# Antibody variants against reactive intermediate/imine deaminase

The target, reactive intermediate/imine deaminase: MDKQGIELPGAAKYGPYSAGVQSNGMFWLSGQIAVEFDDVKSQTQGALDKIDSLLKAANLSRDNICFAQILLADIDDFASMNEVYGSWIDSAEIKPARAAFAAAALPAGALVEIVVQGTR

The starting antibody Fv: VH: EVQLVQSGAEVKKPGSSVKVSCKASGGIFSFDIYSWVRQAPGQGLEWMGGILPIKDLTNYAQKFQGRVTITADESTSTAYMELSSLRSEDTAVYYCARYYKTEKGDISASWGQGTLVTVSS VL: NFMLTQPHSVSESPGKTVTISCTRSSGDIGRYALYWYQQRPGSAPTTVIYRGTKRASGVPDRFSGSIDSSSNSASLTISGLKTEDEADYYCQSSGDPPLAPVFGGGTKLTVL

Backbone model:
Amino acid sequence: MDKQGIELPGAAKYGPYSAGVQSNGMFWLSGQIAVEFDDVKSQTQGALDKIDSLLKAANLSRDNICFAQILLADIDDFASMNEVYGSWIDSAEIKPARAAFAAAALPAGALVEIVVQGTR
Amino acid sequence: EVQLVQSGAEVKKPGSSVKVSCKASGGIFSFDIYSWVRQAPGQGLEWMGGILPIKDLTNYAQKFQGRVTITADESTSTAYMELSSLRSEDTAVYYCARYYKTEKGDISASWGQGTLVTVSS
Amino acid sequence: NFMLTQPHSVSESPGKTVTISCTRSSGDIGRYALYWYQQRPGSAPTTVIYRGTKRASGVPDRFSGSIDSSSNSASLTISGLKTEDEADYYCQSSGDPPLAPVFGGGTKLTVL
């Protein structure tokens, strides 16, 4: 079976799902949040940093991301989120496809949650 | 609004286990972080671990790794903390704390009343 | 990894103003969720301040929180002190990883 989990050593344990999964050159990361921070810009950066860590654990980089979903608690935060995301993805050779939208609720009262998937 | 009610005081022998419950009301149970914090007599607050039920995401303080298990039951809106291999120094009041979203969208904290666990021979 | 440092105790007379400090050892204290809890003798903690500056429901206006970036510290200020304010006060900040709060050592406030 080619399906493998993606985890950080010593990280918080996930229950009925993985932090990430890879199979047949593709990968999917569970949505990342960073509620330790107060504002949407800091939470965006924190979520992206966690994505970077998971990618690194799988020997992947931002260049491997094909699709990103940005879930916001308030759509009025889009510009603030996008400033941070834009700076973060600017180094990618080909930027991912993306959807950004407001959700009715996010876990732990998060202001932003970021979901990525892609291929080697 | 949000409330946390913990199970009653317990007296335990060394080497046994204790499981403390924290029943939540108000809000959406699974969407909030639940932390377990203890306070030994005359001491400060010591974090033990926490859970985010919607993701079944747990994290434990290294001091308690291997002895503590934190779970959640969505059907009863109850978080649990089980501490095994009890020693006399585990005598403390055990609190649950809930980090919840206020109507203004900010994250505040609410505390349970505490559960005294006494470990004596 | 970081620590939160509070004075062990402070005291002041009724009607006066007291400030309790909470200094974060690393990372900009203003970027992280910060809480202040009051714990009266024999009671559970209750939230006084969340998000560094916002009063929890039912908390009197004489309680206020502030952040000082230059000293990397938070302060809880209580004006018009009453004897009922005598308690232990804890600051708490969010840690890394998520779900791992860090608590200050607590400050015993005596109202004489």
């Amino acid at each position: 079976m080619d399906k493998q989990g993606i985890e950080l050593p010593g990280a918080a344990k996930y229950g009925p799902y993985s932090a990430g999964v890879q199979s047949n050159g593709m990968f999917w990361l569970s949505g990342q949040i960073a509620v330790e921070f107060d504002d949407v810009k800091s939470q965006t950066q924190g979520a992206l940093d966690k994505i970077d860590s998971l990618l690194k654990a799988a020997n992947l980089s931002r260049d491997n991301i094909c699709f990103a979903q940005i879930l916001l608690a308030d759509i009025d935060d889009f510009a603030s989120m996008n400033e941070v995301y834009g700076s973060w993805i600017d180094s990618a050779e080909i930027k991912p496809a993306r959807a950004a939208f407001a959700a009715a609720a996010l876990p732990a009262g998060a202001l932003v949650e970021i979901v990525v998937q892609g291929t080697r | 609004e949000v409330q946390l009610v913990q199970s009653g005081a317990e007296v335990k022998k060394p080497g046994s286990s204790v499981k403390v419950s924290c029943k939540a009301s108000g809000g959406i149970f699974s969407f909030d972080i639940y932390s377990w914090v203890r306070q030994a007599p005359g001491q400060g607050l010591e974090w033990m671990g926490g859970i985010l039920p919607i993701k079944d995401l747990t994290n434990y303080a290294q001091k308690f790794q291997g002895r503590v298990t934190i779970t959640a039951d969505e059907s009863t809106s109850t978080a649990y903390m089980e501490l095994s291999s009890l020693r006399s120094e585990d005598t403390a009041v055990y609190y649950c704390a809930r980090y919840y979203k206020t109507e203004k969208g900010d994250i505040s904290a609410s505390w349970g009343q505490g559960t005294l666990v006494t470990v004596s021979s | 990894n970081f620590m939160l440092t509070q004075p062990h105790s402070v005291s002041e007379s009724p009607g006066k103003t007291v400030t309790i400090s909470c200094t974060r050892s690393s990372g900009d204290i203003g970027r992280y969720a910060l809480y202040w809890y009051q714990q009266r003798p024999g009671s559970a903690p209750t939230t006084v301040i969340y998000r560094g500056t916002k009063r929890a429901s039912g908390v009197p206006d004489r309680f206020s929180g502030s952040i000082d970036s230059s000293s990397n510290s938070a302060s809880l200020t209580i004006s018009g002190l009453k004897t009922e304010d005598e308690a232990d006060y804890y600051c708490q900040s969010s840690g890394d990883p998520p779900l791992a709060p860090v608590f200050g050592g607590g400050t015993k406030l005596t109202v004489l």

The site consisted mostly of three target loops. The antibody's heavy chain (HC) met Ala12 to Tyr17 with CDR-H2 and surrounded Ala105 to Gly109 with all three CDRs, while its light chain (LC) faced the acidic stretch around Glu36 and Asp38. Antibody residues are marked HC or LC and numbered sequentially along each chain. All structures and outcomes here were predicted by computation, and none was measured.

## CDR-H2 and CDR-L1

The first design put serine in place of HC Lys55 and valine in place of HC Asp56, and predicted binding was essentially unchanged. Serine still touched target Tyr17 but gave up the lysine's hydrogen bond to it, along with packing on Pro107 and a salt bridge to Glu113. Valine preserved the contacts with target Gly15 and Pro16. The salt bridge therefore seemed dispensable, at least in this pairing. The start remained the running best.

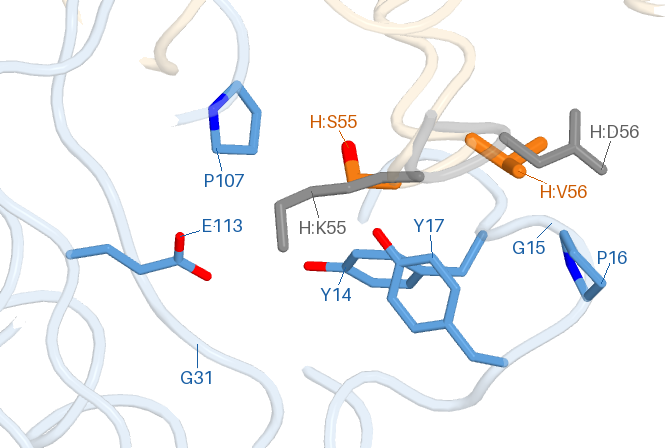
Serine in place of HC Lys55 and valine in place of HC Asp56, with old side chains gray, new ones orange and target residues, including Gly15, Tyr17 and Glu113, blue. In every panel, a dashed line is a polar contact in that particular model; a bond that most other predictions lack is treated as absent in the text.

Methionine in place of HC Leu52 ranked lower. The leucine had rested against target Ala108, whereas the variant could not be placed reliably on the target. A compact, branched side chain may suit that small methyl group better than a long, flexible one, though there were no new contacts to judge by.

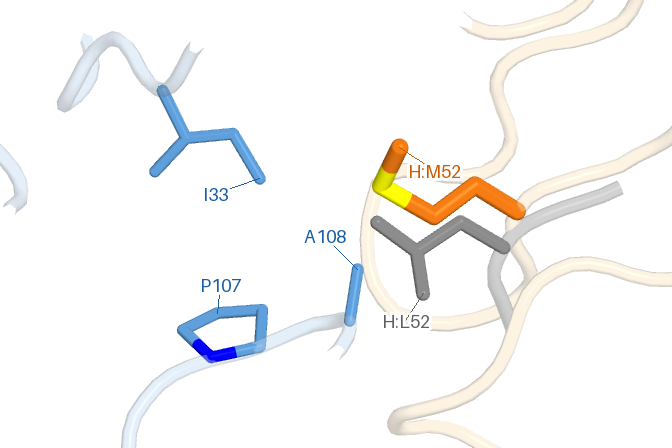
Methionine in place of HC Leu52, with target Ile33, Pro107 and Ala108.

With leucine in place of HC Lys55 and lysine in place of LC Ala33, predicted binding improved. The leucine lost target Glu113 and Pro107, kept Tyr17 and added a main-chain hydrogen bond with Gly15. The new lysine retained alanine's backbone bond to target Glu36 and also reached the backbone of Val35 and Phe37. An ammonium group is a natural partner for the carbonyls of an acidic loop, although either change could have supplied the gain. Both were carried forward.

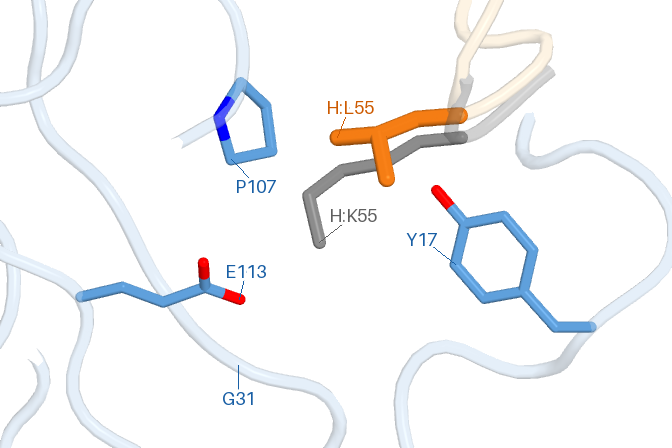
Leucine in place of HC Lys55, with target Tyr17, Pro107 and Glu113.

The next design combined tryptophan in place of HC Leu55, glutamate in place of HC Thr58 and leucine in place of LC Arg31, and it ranked about level with the running best. Tryptophan spread across target Tyr17, Ile33 and Pro107 but lost the hydrogen bond to Tyr17. Glutamate kept the backbone bond to target Lys13, and LC Leu31 held on to target Phe37 and Asp38 while letting go of Ser42. Extra packing may have offset the lost bonds. None of these changes was kept.

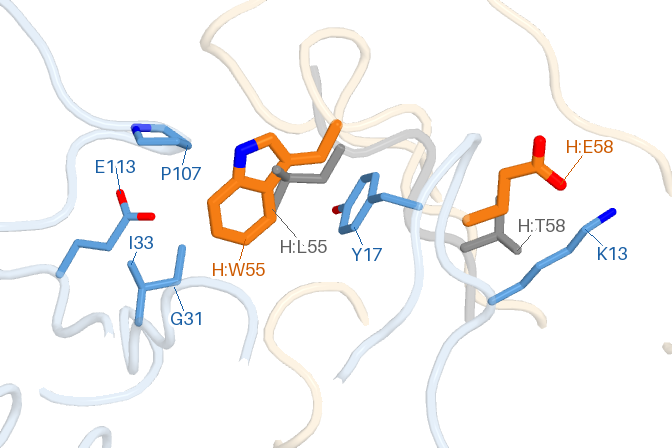
Tryptophan in place of HC Leu55 and glutamate in place of HC Thr58, with target Lys13, Tyr17, Ile33 and Pro107.

## CDR-H3 and the light-chain loops

A design with valine in place of HC Ile107 and methionine in place of LC Pro98 outperformed the running best in silico and replaced it. Valine lay against target Gly109 as isoleucine had. The proline had only grazed target Lys50, and methionine found no lasting partner. These contacts did not explain the gain, although the smaller valine may have fitted more easily against the backbone exposed at a glycine.

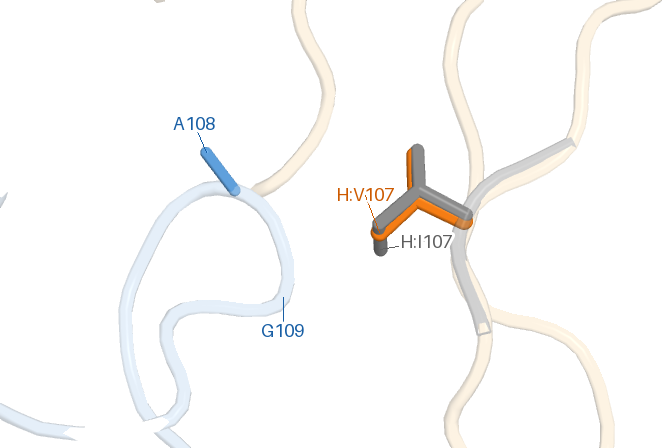
Valine in place of HC Ile107, with target Ala108 and Gly109.

Proline in place of LC Lys33, together with asparagine in place of LC Gly95, sharply reduced predicted binding. No trustworthy arrangement of the complex emerged. The lysine had bonded to the target backbone from Val35 to Phe37 and leaned on Asp38, while the glycine had merely brushed Glu36. Proline has neither a backbone NH nor a side-chain donor, which made it the likelier cause, but the asparagine could also have contributed.

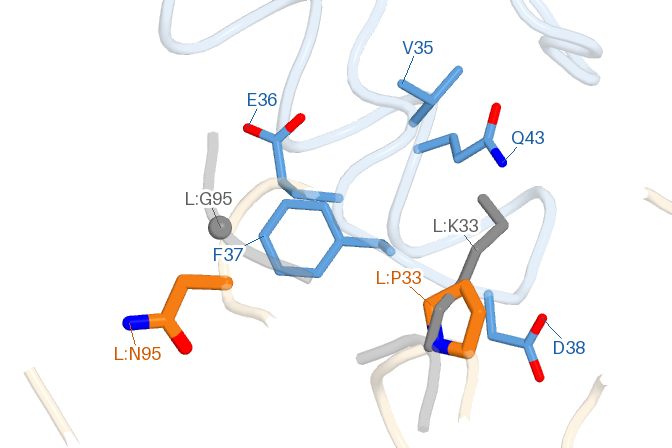
Proline in place of LC Lys33 and asparagine in place of LC Gly95, with target Val35 to Asp38.

Arginine in place of HC Ile28, glutamate in place of LC Pro97 and proline in place of LC Met98 together ranked higher. The old residues had made no persistent target contact. The restored proline now settled against target Ala12, the arginine just reached Ala105, and the glutamate stayed unengaged. HC Leu55 also shifted its packing from target Tyr17 to Pro107. Perhaps the altered CDR-L3 presented its proline differently, but the effects could not be separated. All three changes entered the running best.

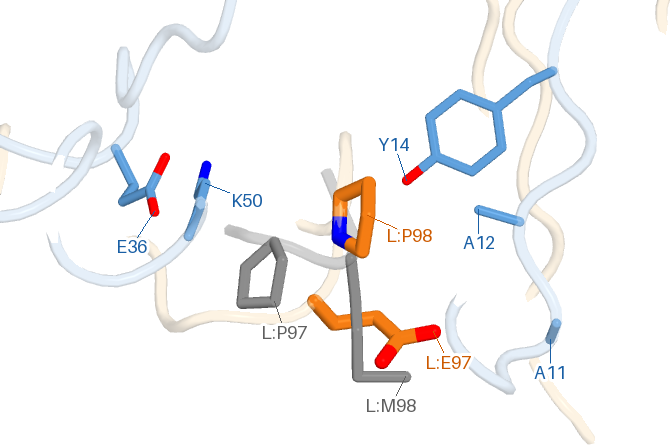
Proline in place of LC Met98 and glutamate in place of LC Pro97, with target Ala12, Glu36 and Lys50.

Predicted binding fell with aspartate in place of HC Thr58 and tyrosine in place of HC Val107. Both positions kept their partners, target Lys13 and Gly109 respectively. Elsewhere, LC Lys33 traded its bond to target Phe37 for packing on Asp38, and HC Asp56 picked up target Pro16. The contacts offered no clear cause, though a bulky ring could have been awkward so close to the target backbone.

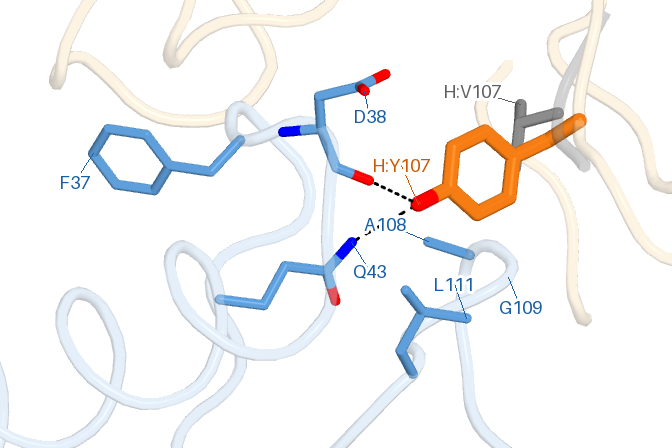
Tyrosine in place of HC Val107, with target Phe37, Ala108, Gly109 and Leu111.

Proline in place of LC Ser94, made alone, improved predicted binding and was carried forward. Like serine, it sat against target Glu36, but LC Asp96 no longer lay close to that glutamate. Proline restricts the backbone and plausibly held CDR-L3 in a shape that separated the two negative charges. LC Lys33 again exchanged its bond to target Phe37 for contact with Asp38, so that exchange accompanied both a loss and a gain.

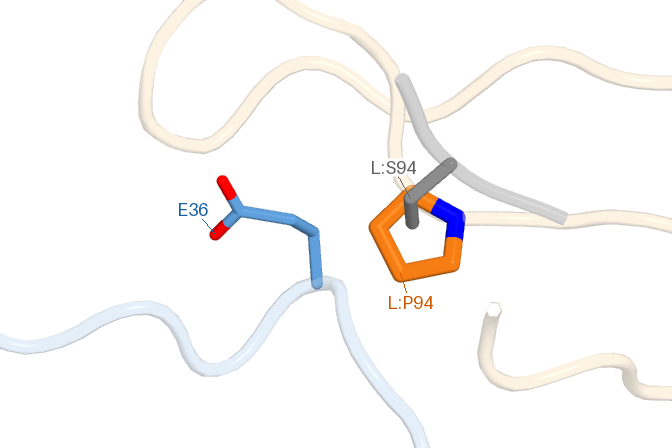
Proline in place of LC Ser94, with target Glu36.

## The heavy-chain loops around target Pro107

A design carrying asparagine in place of HC Phe31 and arginine in place of HC Asn59 underperformed in silico. The phenyl ring had covered target Ala105 and Leu106; asparagine instead touched Pro107 and bonded to the backbone of Leu106 and Ala108. Arginine moved a hydrogen bond from target Ala12 to Lys13. Meanwhile HC Ile54 lost target Pro107, and HC Leu55 and HC Thr58 lost their bonds to target Tyr17 and Lys13. The new polar contacts apparently did not repay the lost aromatic packing and the disturbance to CDR-H2.

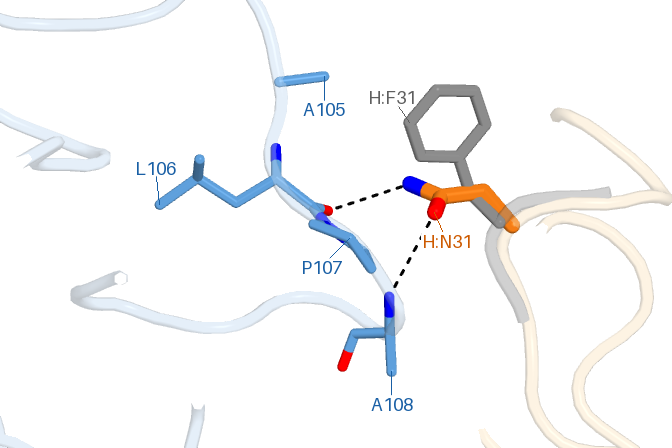
Asparagine in place of HC Phe31, with target Ala105 to Ala108.

Glycine in place of HC Leu55, isoleucine in place of HC Leu57 and tyrosine in place of LC Glu97 ranked below the running best. Glycine retained only the backbone bond to target Gly15, isoleucine lost the packing on Tyr14, and tyrosine made only glancing contacts. HC Ile54 and HC Asn59 also stopped packing against target Pro107 and Ala12. Thinner nonpolar contact along CDR-H2 was a reasonable explanation, though no single change could be blamed.

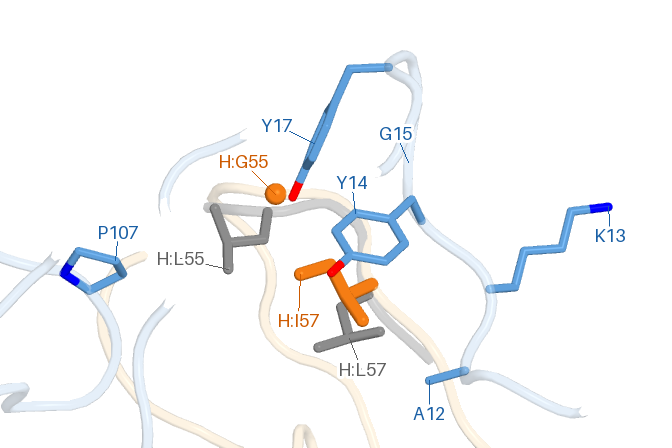
Glycine in place of HC Leu55 and isoleucine in place of HC Leu57, with target Tyr14, Gly15, Tyr17 and Pro107.

## Target Gly109 and the acidic loop

Glutamine in place of HC Lys101 left predicted binding about where it was. The lysine had only skimmed target Gly109 in the running best, and glutamine made fuller contact. Neither that contact nor the positive charge seemed decisive, and lysine stayed.

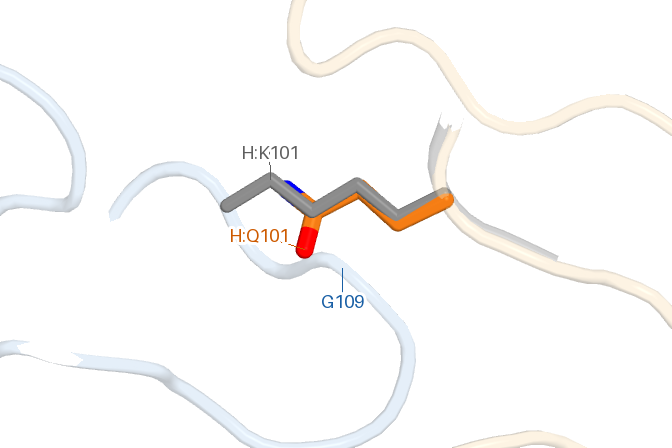
Glutamine in place of HC Lys101, with target Gly109.

With alanine in place of HC Val107 and asparagine in place of LC Gly95, predicted binding was reduced. Alanine no longer held target Gly109, and asparagine, like glycine, scarcely met Glu36. HC Phe31, HC Lys101 and LC Lys33 gained contacts without rescuing the design. Alanine was probably too short, although replacing a glycine could also have strained CDR-L3.

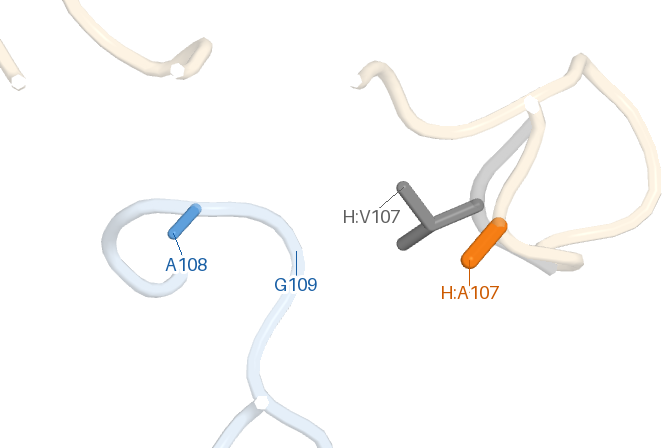
Alanine in place of HC Val107, with target Ala108 and Gly109.

Another design brought together glutamate in place of HC Leu57, histidine in place of LC Tyr32 and asparagine in place of LC Arg51, and it ranked lower. Histidine preserved the packing on target Glu36 and Phe37, but asparagine gave up the salt bridge to Asp38. Glutamate left target Tyr14, and neighbouring CDR-H2 residues lost their hydrogen bonds to target Gly15 and Tyr17. Either the missing charge pair or the acid at a hydrophobic contact could have been responsible.

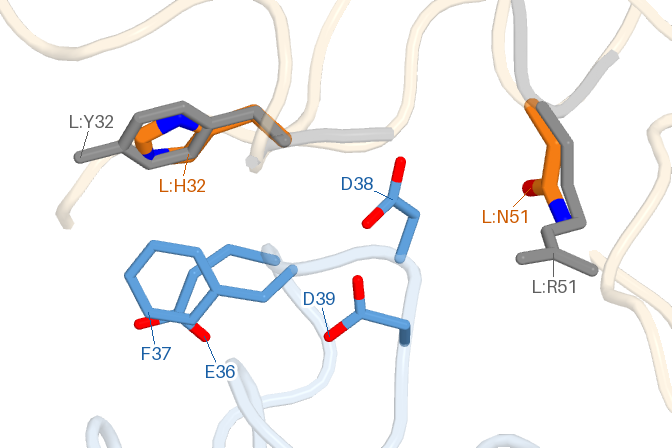
Histidine in place of LC Tyr32 and asparagine in place of LC Arg51, with target Glu36 to Asp39.

Leucine in place of HC Val107 underperformed in silico. Where valine had packed against target Gly109, leucine made only faint contact with it and Ala108, while LC Lys33 switched back from target Asp38 to Phe37. Since this change stood alone and both residues are hydrophobic, size or branching seemed to matter.

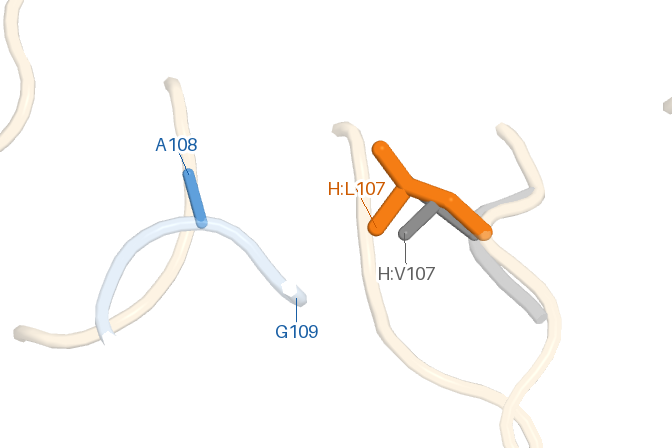
Leucine in place of HC Val107, with target Ala108 and Gly109.

## The whole interface

The best design overall was the one that introduced LC Pro94: VH: EVQLVQSGAEVKKPGSSVKVSCKASGGRFSFDIYSWVRQAPGQGLEWMGGILPILDLTNYAQKFQGRVTITADESTSTAYMELSSLRSEDTAVYYCARYYKTEKGDVSASWGQGTLVTVSS VL: NFMLTQPHSVSESPGKTVTISCTRSSGDIGRYKLYWYQQRPGSAPTTVIYRGTKRASGVPDRFSGSIDSSSNSASLTISGLKTEDEADYYCQSPGDEPLAPVFGGGTKLTVL

It ranked far above the start and had a confidently predicted interface. It differed by HC Arg28, Leu55 and Val107, and by LC Lys33, Pro94 and Glu97.

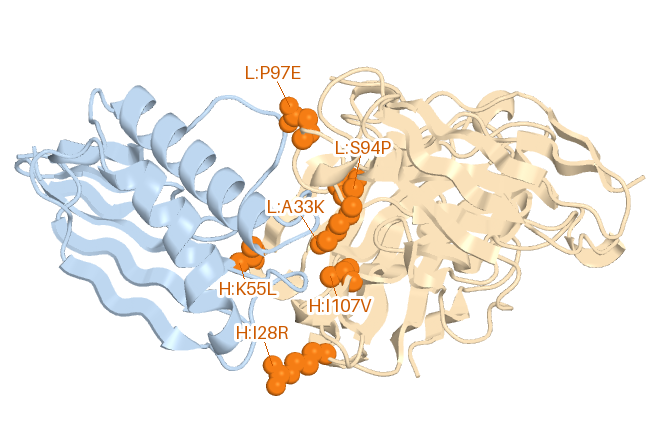
The final complex, with the target pale blue, the antibody pale orange and side chains that differ from the start as orange spheres.

Against target Ala105 to Gly109, the predictions favored fitted nonpolar side chains: HC Phe31, HC Leu52, HC Ile54 and a small, branched HC Val107. Along target Ala12 to Tyr17, they favored backbone hydrogen bonds from CDR-H2, with HC Leu57 against target Tyr14 and some latitude at HC position 55. At the acidic loop, they favored positive partners in LC Lys33 and LC Arg51, beside the ring of LC Tyr32, with LC Pro94 apparently keeping LC Asp96 away from target Glu36.

The clearest things to avoid were methionine at HC 52 and leucine at HC 107, each tested alone. Combined changes also argued, less directly, against proline at LC 33, very small or bulky residues at HC 107, polar replacements at HC 31 and HC 57, and giving up the salt bridge to target Asp38.